Target, 5-hydroxyisourate hydrolase (residues written without a prefix): MKSISTHILDVSRGRPAAGVHVKLDHLSQGDFKRAAVGVTDADGRIRDWQFTLVAGTWRIRFETAAYFENLKEPYFYPYVEIVFDVHDASQHYHVPLLLSAYGFSTYRGS

Starting antibody Fv (heavy chain H: and light chain L:, each numbered sequentially): VH: EVQLVQSGAEVKKPGSSVKVSCKASGGNFTSYNLSWVRQAPGQGLEWMGGIDLRDGIANYAQKFQGRVTITADESTSTAYMELSSLRSEDTAVYYCARSSIADGLLLASWGQGTLVTVSS VL: NFMLTQPHSVSESPGKTVTISCTRSSGSIGSTLVYWYQQRPGSAPTTVIYRNDQRPSGVPDRFSGSIDSSSNSASLTISGLKTEDEADYYCQSLSAGGGYKVFGGGTKLTVL

Predicted starting complex, target first:
């Protein structure tokens, strides 16, 4: 099914990052518009966000500071934003986050 | 501790607009989300909309889409809610509520409320 | 869109336990987080539970929150009831798509 999905793994703890707030925006006429918001579940995924996928530039923001604040852990990033292009709106785009307090990685998954 | 101070009570005629302010003191203004919630006399809480103070992106409950505008001014640490085309059923106490740093969905701190009375 | 349904009122004697339910009409209650607010007459609401089952600093441990997937509901449980617990209680959750917040209709707790 066409969409954008994510999965957050806390690599320093070796487990999914639950309870992370995530905001999804689409660039429209020069401005980002809020398309969806969500919170990661126990598996580090968002099951309940719905939006219309269109071609163009998208931005996903992970509110990672709040995650580490709740764990009472020091951290470096106030948040993580990933900007990516959707060239074919008939496809699925998986944009996972591998997260630690002082580093992160992302890639286009499947 | 953060305090949210709202503008004073207003009496309005049907068909007019009202703009309620919410000034935040303490904390970094842009680190939070801010919501507007109303409560008609004897009724429950009703979320009207909110704004992400970092990026200025507002969102609105479907019931209020087209009648409500939520804005913020970082230089004065003040958020605003404007409701247009007022009707008698818009008589309510209007609250602003701000998130915590740790939880952007929590309505952690609430203003004192602003009574708006719509009557002919 | 979904609704959160709460009983209109509940009552119980001091020292007893009360449970206030919050039932989601469509979609899973577990797909997002549930928050609980207490409101005394003439006052703004205050938080008693956040993120399903967390207590803010200053909230007594006799307040607890839980999720029941089988009934698609959240619950606020107050044990050892005190007369000061008499208030209106609201559950709140996040709607998908655009970040709407949804409140339950509210429950008036009377401590007899």
């Amino acid at each position: 099914m066409k969409s954008i999905s994510t999965h957050i793994l806390d690599v320093s703890r070796g487990r999914p990052a639950a309870g992370v707030h995530v905001k999804l925006d689409h660039l429209s006429q020069g401005d980002f518009k809020r398309a969806a918001v969500g919170v990661t579940d126990a598996d580090g995924r968002i099951r309940d966000w719905q939006f219309t996928l269109v071609a163009g530039t998208w931005r996903i923001r992970f509110e990672t500071a709040a995650y580490f604040e709740n764990l009472k852990e020091p951290y470096f990033y106030p948040y993580v934003e990933i900007v990516f292009d959707v060239h074919d709106a008939s496809q699925h785009y998986h944009v996972p986050l591998l997260l630690s307090a002082y580093g992160f990685s992302t890639y286009r998954g499947s | 501790e953060v305090q949210l101070v709202q503008s004073g009570a207003e009496v309005k005629k049907p068909g007019s607009s009202v703009k309620v302010s919410c000034k935040a003191s303490g904390g970094n203004f842009t680190s939070y989300n801010l919501s507007w919630v109303r409560q008609a006399p004897g009724q429950g809480l009703e979320w009207m909309g909110g704004i992400d103070l970092r990026d200025g992106i507002a969102n609105y409950a479907q019931k209020f889409q087209g009648r409500v505008t939520i804005t913020a001014d970082e230089s004065t640490s003040t958020a605003y809610m404007e409701l247009s085309s007022l009707r008698s059923e818009d008589t309510a106490v209007y609250y602003c509520a701000r998130s915590s740093i740790a939880d952007g969905l929590l309505l952690a701190s609430w203003g004192q409320g602003t009574l708006v009375t719509v009557s002919s | 869109n979904f609704m959160l349904t709460q009983p209109h009122s509940v009552s119980e004697s001091p020292g007893k336990t009360v449970t206030i339910s919050c039932t989601r009409s469509s979609g899973s209650i577990g797909s997002t987080l549930v928050y609980w607010y207490q409101q005394r007459p003439g006052s703004a609401p205050t938080t008693v539970i956040y993120r399903n089952d967390q207590r803010p600093s200053g909230v007594p441990d006799r307040f607890s929150g839980s999720i029941d997937s089988s009934s698609n509901s959240a619950s606020l449980t107050i044990s050892g009831l005190k007369t000061e617990d008499e208030a209106d209680y609201y559950c709140q959750s996040l709607s998908a798509g655009g970040g709407y917040k949804v409140f339950g209709g509210g429950t008036k707790l009377t401590v007899l």

All structures and binding effects described here were predicted by computation; none were measured.

## Candidate 1: H:L105Y and L:G97D

H:L105 rested against the target's H21 and V39, while L:G97 grazed A35 and Q50. The double variant was predicted to bind far more weakly than the starting design, which remained the reference. It could not be placed reliably on the target, and neither substitution could be blamed individually.

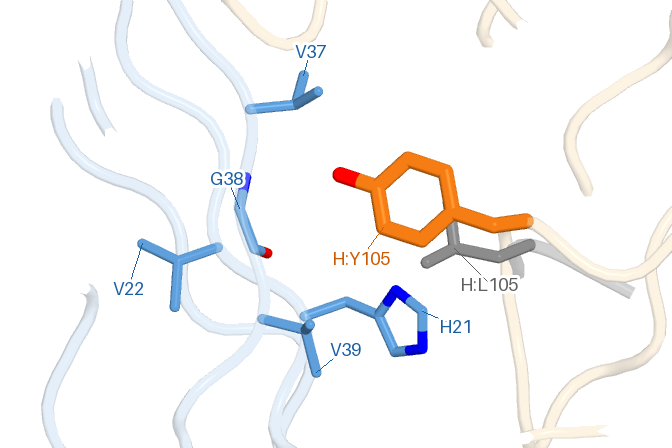
H:L105Y near H21 and V39, with the old side chain in gray, the new one in orange and target residues in blue. Dashes in these pictures mark polar contacts in a single prediction; the text follows the consensus of the predictions, so the two can differ.

## Candidate 2: H:A102Y

H:A102 made a backbone hydrogen bond to N70. Tyrosine left the Fv a weaker predicted binder. No dependable pose emerged, though the ring may have been too large for this part of CDR-H3.

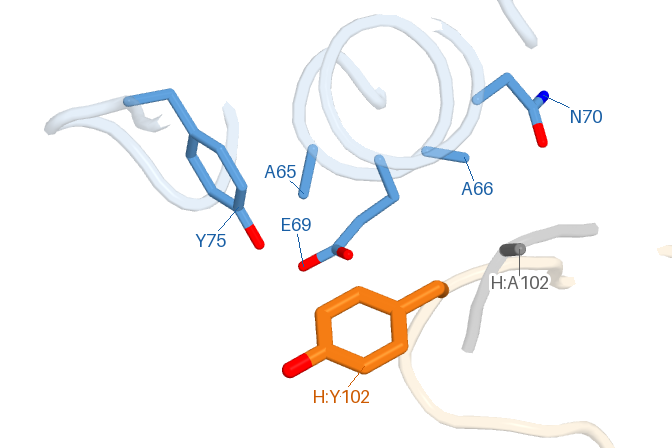
H:A102Y near target A66, E69 and N70.

## Candidate 3: H:G104F and L:L33D

H:G104 only brushed H21, and L:L33 lay against V39. With both substitutions, modelled binding was stronger, and this candidate became the reference. H:F104 packed against H21 and E63, H:A102 settled against N70, and L:D33 made no lasting contact. The ring plausibly covered surface that glycine had left open, but the two effects were not separated.

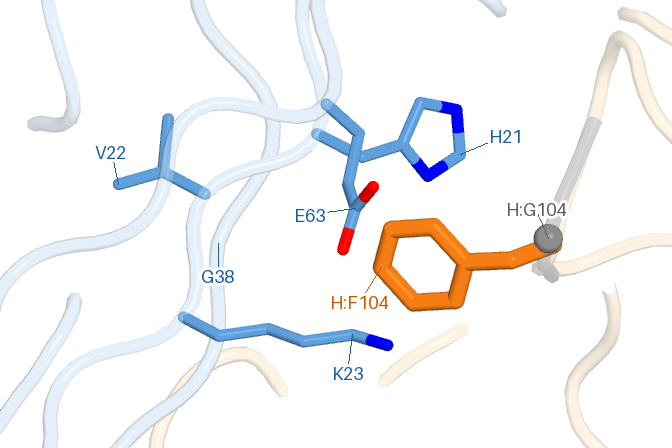
H:G104F near target H21, K23 and E63.

## Candidate 4: L:A96T

L:A96 touched D48 and W49 and shared a backbone hydrogen bond with V37. The L:A96T variant was predicted to bind about as well as the reference and was set aside. Threonine kept that bond, packed against V37 and hydrogen-bonded to the D48 backbone. Lost packing elsewhere, of H:A102 with N70 and H:L105 with V39, may have offset these gains.

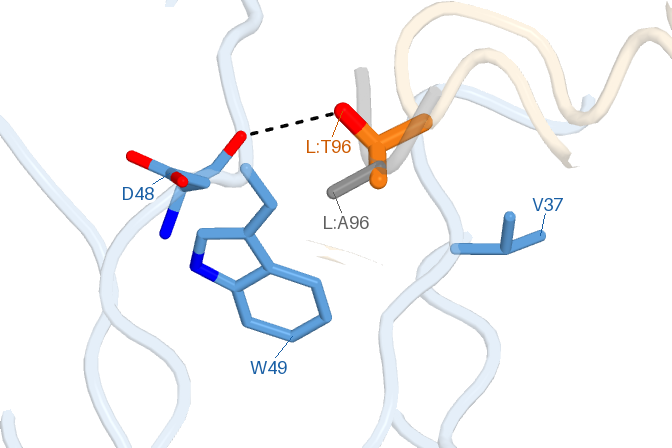
L:A96T near target V37, D48 and W49.

## Candidate 5: H:D55W and L:G97S

H:D55 formed salt bridges with R34, R59 and R61, despite lying near the acidic D25; L:G97 skimmed W49 and Q50. These substitutions left the Fv a much weaker predicted binder, with no reliable pose. Removing a carboxylate from three arginines was the likelier cause, although the serine could have contributed.

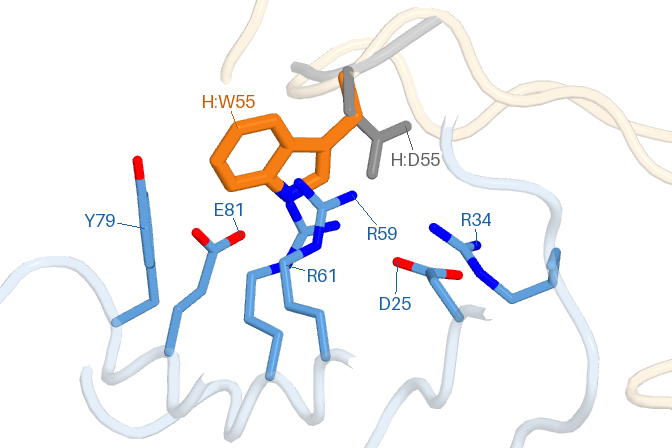
H:D55W, laid onto the earlier design's pose, near target R34, R59 and R61.

## Candidate 6: H:I57Q

H:I57 leaned on F32 and R34. In the H:I57Q variant, computed binding was far weaker than in the reference. Its placement was uncertain, but a polar amide was probably a poor replacement for branched hydrocarbon against the F32 ring and the aliphatic stem of R34.

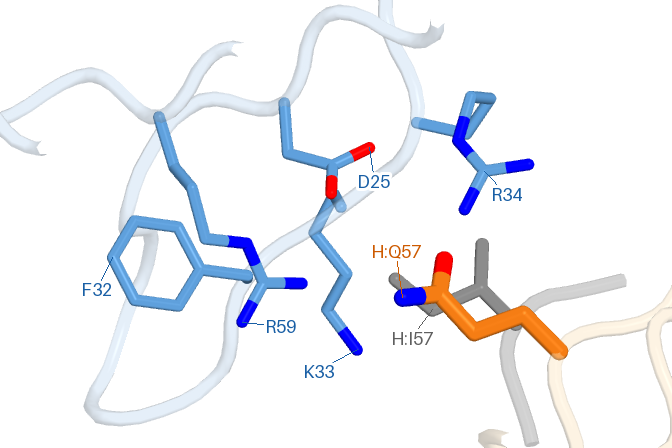
H:I57Q near target F32 and R34.

## Candidate 7: H:D52W

H:D52 formed salt bridges with K23, R34 and R61, close to the like-charged E63. The H:D52W variant was predicted to be a far weaker binder than the reference. No trustworthy pose was found. Tryptophan removed the charge and presumably crowded this basic patch as well.

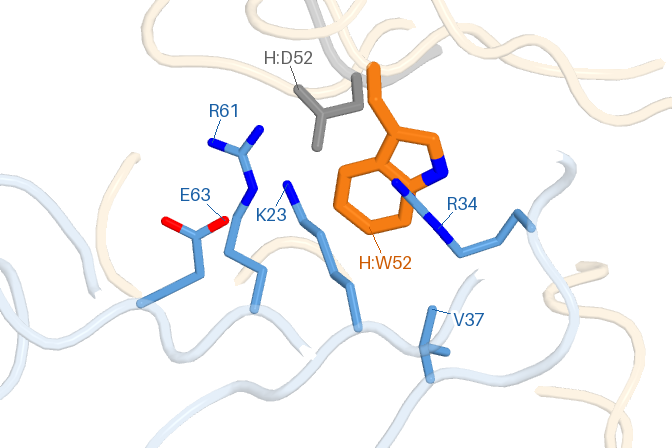
H:D52W near target K23, R34, R61 and E63.

## Candidate 8: L:A96S

L:A96 sat against D48 and W49, its backbone bonded to that of V37. Serine left predicted binding about equal, and the reference stood. The packing disappeared while the hydrogen bond survived, suggesting that the main chain mattered more here than the side chain.

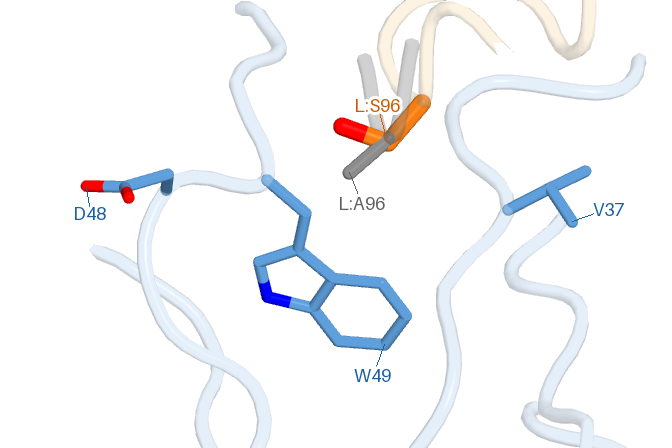
L:A96S near target V37, D48 and W49.

## Candidate 9: H:N33D

H:N33, in CDR-H1, hydrogen-bonded to K23. In the H:N33D variant, predicted binding was stronger than in the reference, and the substitution was carried forward. Aspartate turned the contact into a salt bridge. Being nearly the same shape as asparagine, it probably added charge attraction with little need for rearrangement.

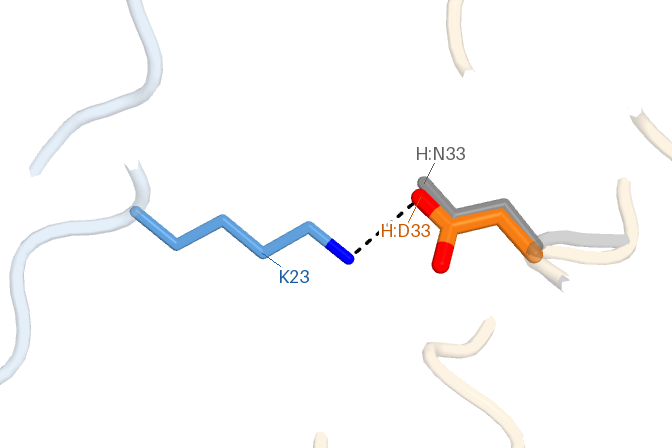
H:N33D beside target K23.

## Candidate 10: L:A96F

In the new reference, L:A96 still touched D48 and W49. The L:A96F variant was much the same in modelled binding and was not kept. Phenylalanine contacted V37, G38, D48 and W49 and made the backbone hydrogen bond with V37. The site apparently had room for a ring without rewarding it.

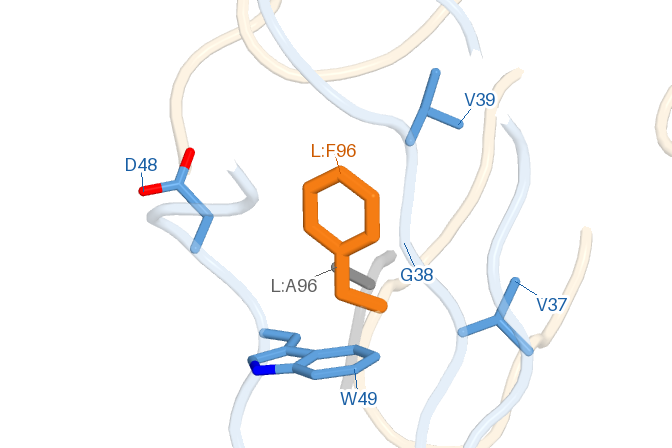
L:A96F near target V37, G38, D48 and W49.

## Candidate 11: H:D52Y

H:D52 paired with the positive charges of K23, R34 and R61. Tyrosine left the Fv a weaker predicted binder. It packed against K23, R61 and E63 and hydrogen-bonded to E63, while H:R54 lost its salt bridge to that glutamate. As with tryptophan, a neutral ring seemed unable to make up for the missing ion pairs.

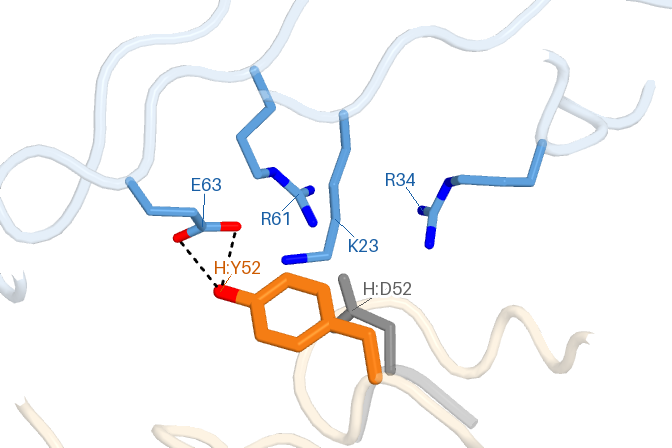
H:D52Y near target K23, R34, R61 and E63.

## Candidate 12: H:F104D

H:F104 covered H21, E63 and A66. In the H:F104D variant, computed binding was about as strong as in the reference, so phenylalanine stayed. Aspartate hydrogen-bonded to H21 and formed a salt bridge with K23, but lay against the like-charged E63. Elsewhere, L:D33 gained a hydrogen bond to H21, while L:S31 lost its hydrogen bond to D48 and L:A96 its packing there. The polar gains appeared to balance the repulsion and lost contacts.

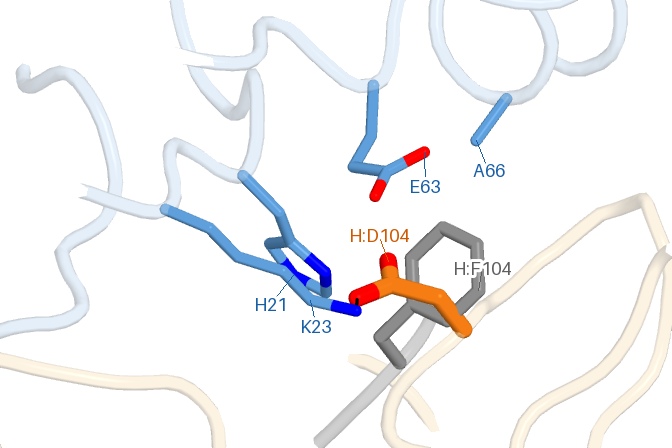
H:F104D near target H21, K23, E63 and A66.

## Candidate 13: L:A96T and L:K101L

L:A96 touched D48 and W49, whereas L:K101 had no persistent target contact. The double variant was a stronger predicted binder and became the reference. L:T96 packed against V37 and W49 and hydrogen-bonded to the backbones of V37 and D48, and L:G98 gained a backbone hydrogen bond with A35. L:L101 did not engage the target either.

Since L:A96T alone had been neutral in an earlier reference, the gain probably depended on L:K101L or on the combination. Leucine may have helped position CDR-L3, but the contacts did not establish this.

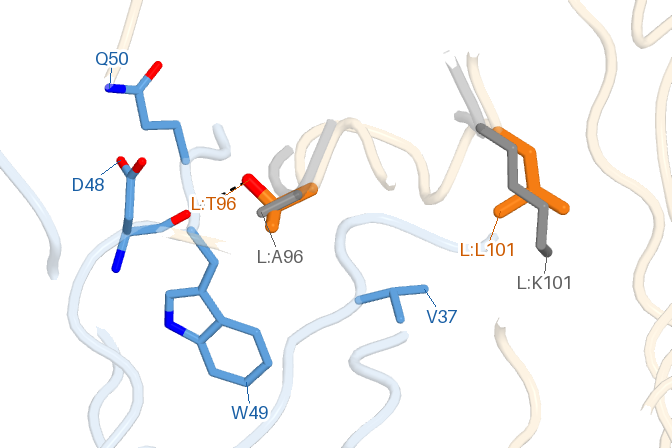
L:A96T and L:K101L, with target V37, D48, W49 and Q50.

## Candidate 14: H:D33W

H:D33 held a salt bridge with K23. Tryptophan left the Fv a far weaker binder in the prediction. The new side chain found no stable partner on the target. Together with the asparagine comparison, this suggested that the position needed a compact polar group, preferably charged, facing K23.

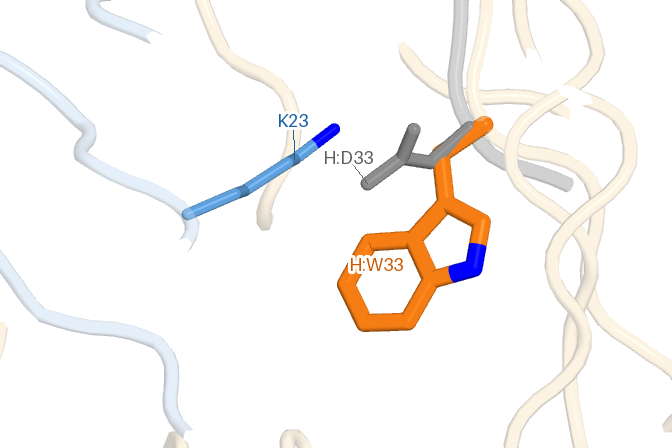
H:D33W beside target K23.

## Candidate 15: H:D52E and L:G98W

H:D52 bridged K23, R34 and R61, and L:G98 shared a backbone hydrogen bond with A35. In the double variant, predicted binding was far weaker than in the reference. Glutamate kept all three salt bridges, but H:D55 lost its bridge to R34, H:F104 left A66, and L:W98 made no lasting contact. The longer acid may have displaced its neighbours, or tryptophan may have disrupted a backbone shape that required glycine; the pairing left this unresolved.

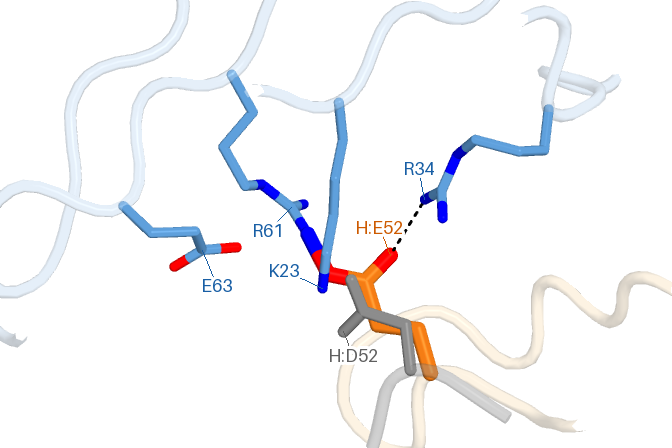
H:D52E near target K23, R34, R61 and E63.

## Candidate 16: L:L94Y

L:L94 only just reached V37. The L:L94Y variant was predicted to bind more strongly than the reference and replaced it. Tyrosine packed against V37, and the CDR-H3 contacts changed too: H:D103 and the H:A102 backbone gained hydrogen bonds to H21. Contacts of H:F104 with A66, H:L105 with H21 and L:R51 with N70 were lost. The larger side chain probably filled a gap over V37 and may have reseated the neighbouring loop.

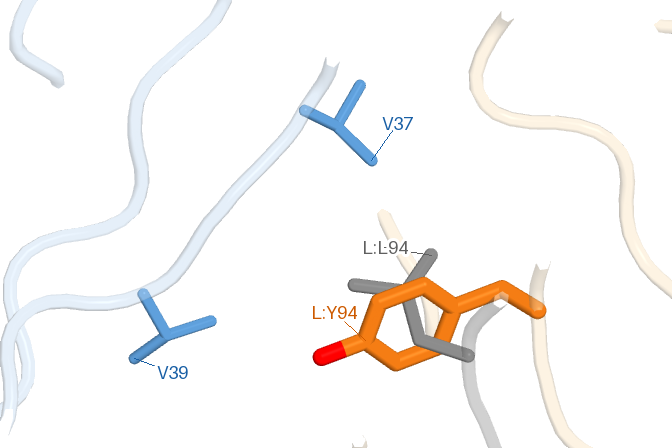
L:L94Y near target V37 and V39.

## The resulting design

Candidate 16 was the best overall, with far stronger predicted binding than the start and a confidently modelled interface. It carried H:N33D, H:G104F, L:L33D, L:L94Y, L:A96T and L:K101L.

Final sequence: VH: EVQLVQSGAEVKKPGSSVKVSCKASGGNFTSYDLSWVRQAPGQGLEWMGGIDLRDGIANYAQKFQGRVTITADESTSTAYMELSSLRSEDTAVYYCARSSIADFLLLASWGQGTLVTVSS VL: NFMLTQPHSVSESPGKTVTISCTRSSGSIGSTDVYWYQQRPGSAPTTVIYRNDQRPSGVPDRFSGSIDSSSNSASLTISGLKTEDEADYYCQSYSTGGGYLVFGGGTKLTVL

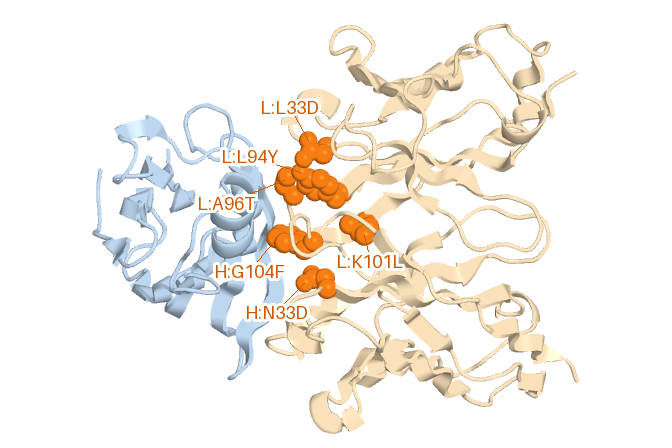
The final complex, with the target in pale blue, the binder in pale orange and side chains that differ from the start as orange spheres.

## What the predictions favored

The predictions favored short acidic side chains facing the target's basic strand residues: H:D33 at K23, H:D52 among K23, R34 and R61, and H:D55 at R59 and R61. Around these charges they favored hydrophobic packing, with H:I57 on F32 and L:Y94 on V37. H:F104 covered the surface around H21, although aspartate served about equally through polar contacts.

CDR-L3 held the target's backbone at V37 and A35 through L:T96 and L:G98. Position L:96 tolerated small, polar and aromatic side chains, and threonine improved predicted binding only alongside L:K101L.

The clearest things to avoid were large aromatics at H:33, H:52 and H:102, and a polar amide at H:57. Bulky rings at H:55, H:105 and L:98, and glutamate at H:52, were also suspect, though each fared poorly only as part of a pair and was never tried alone.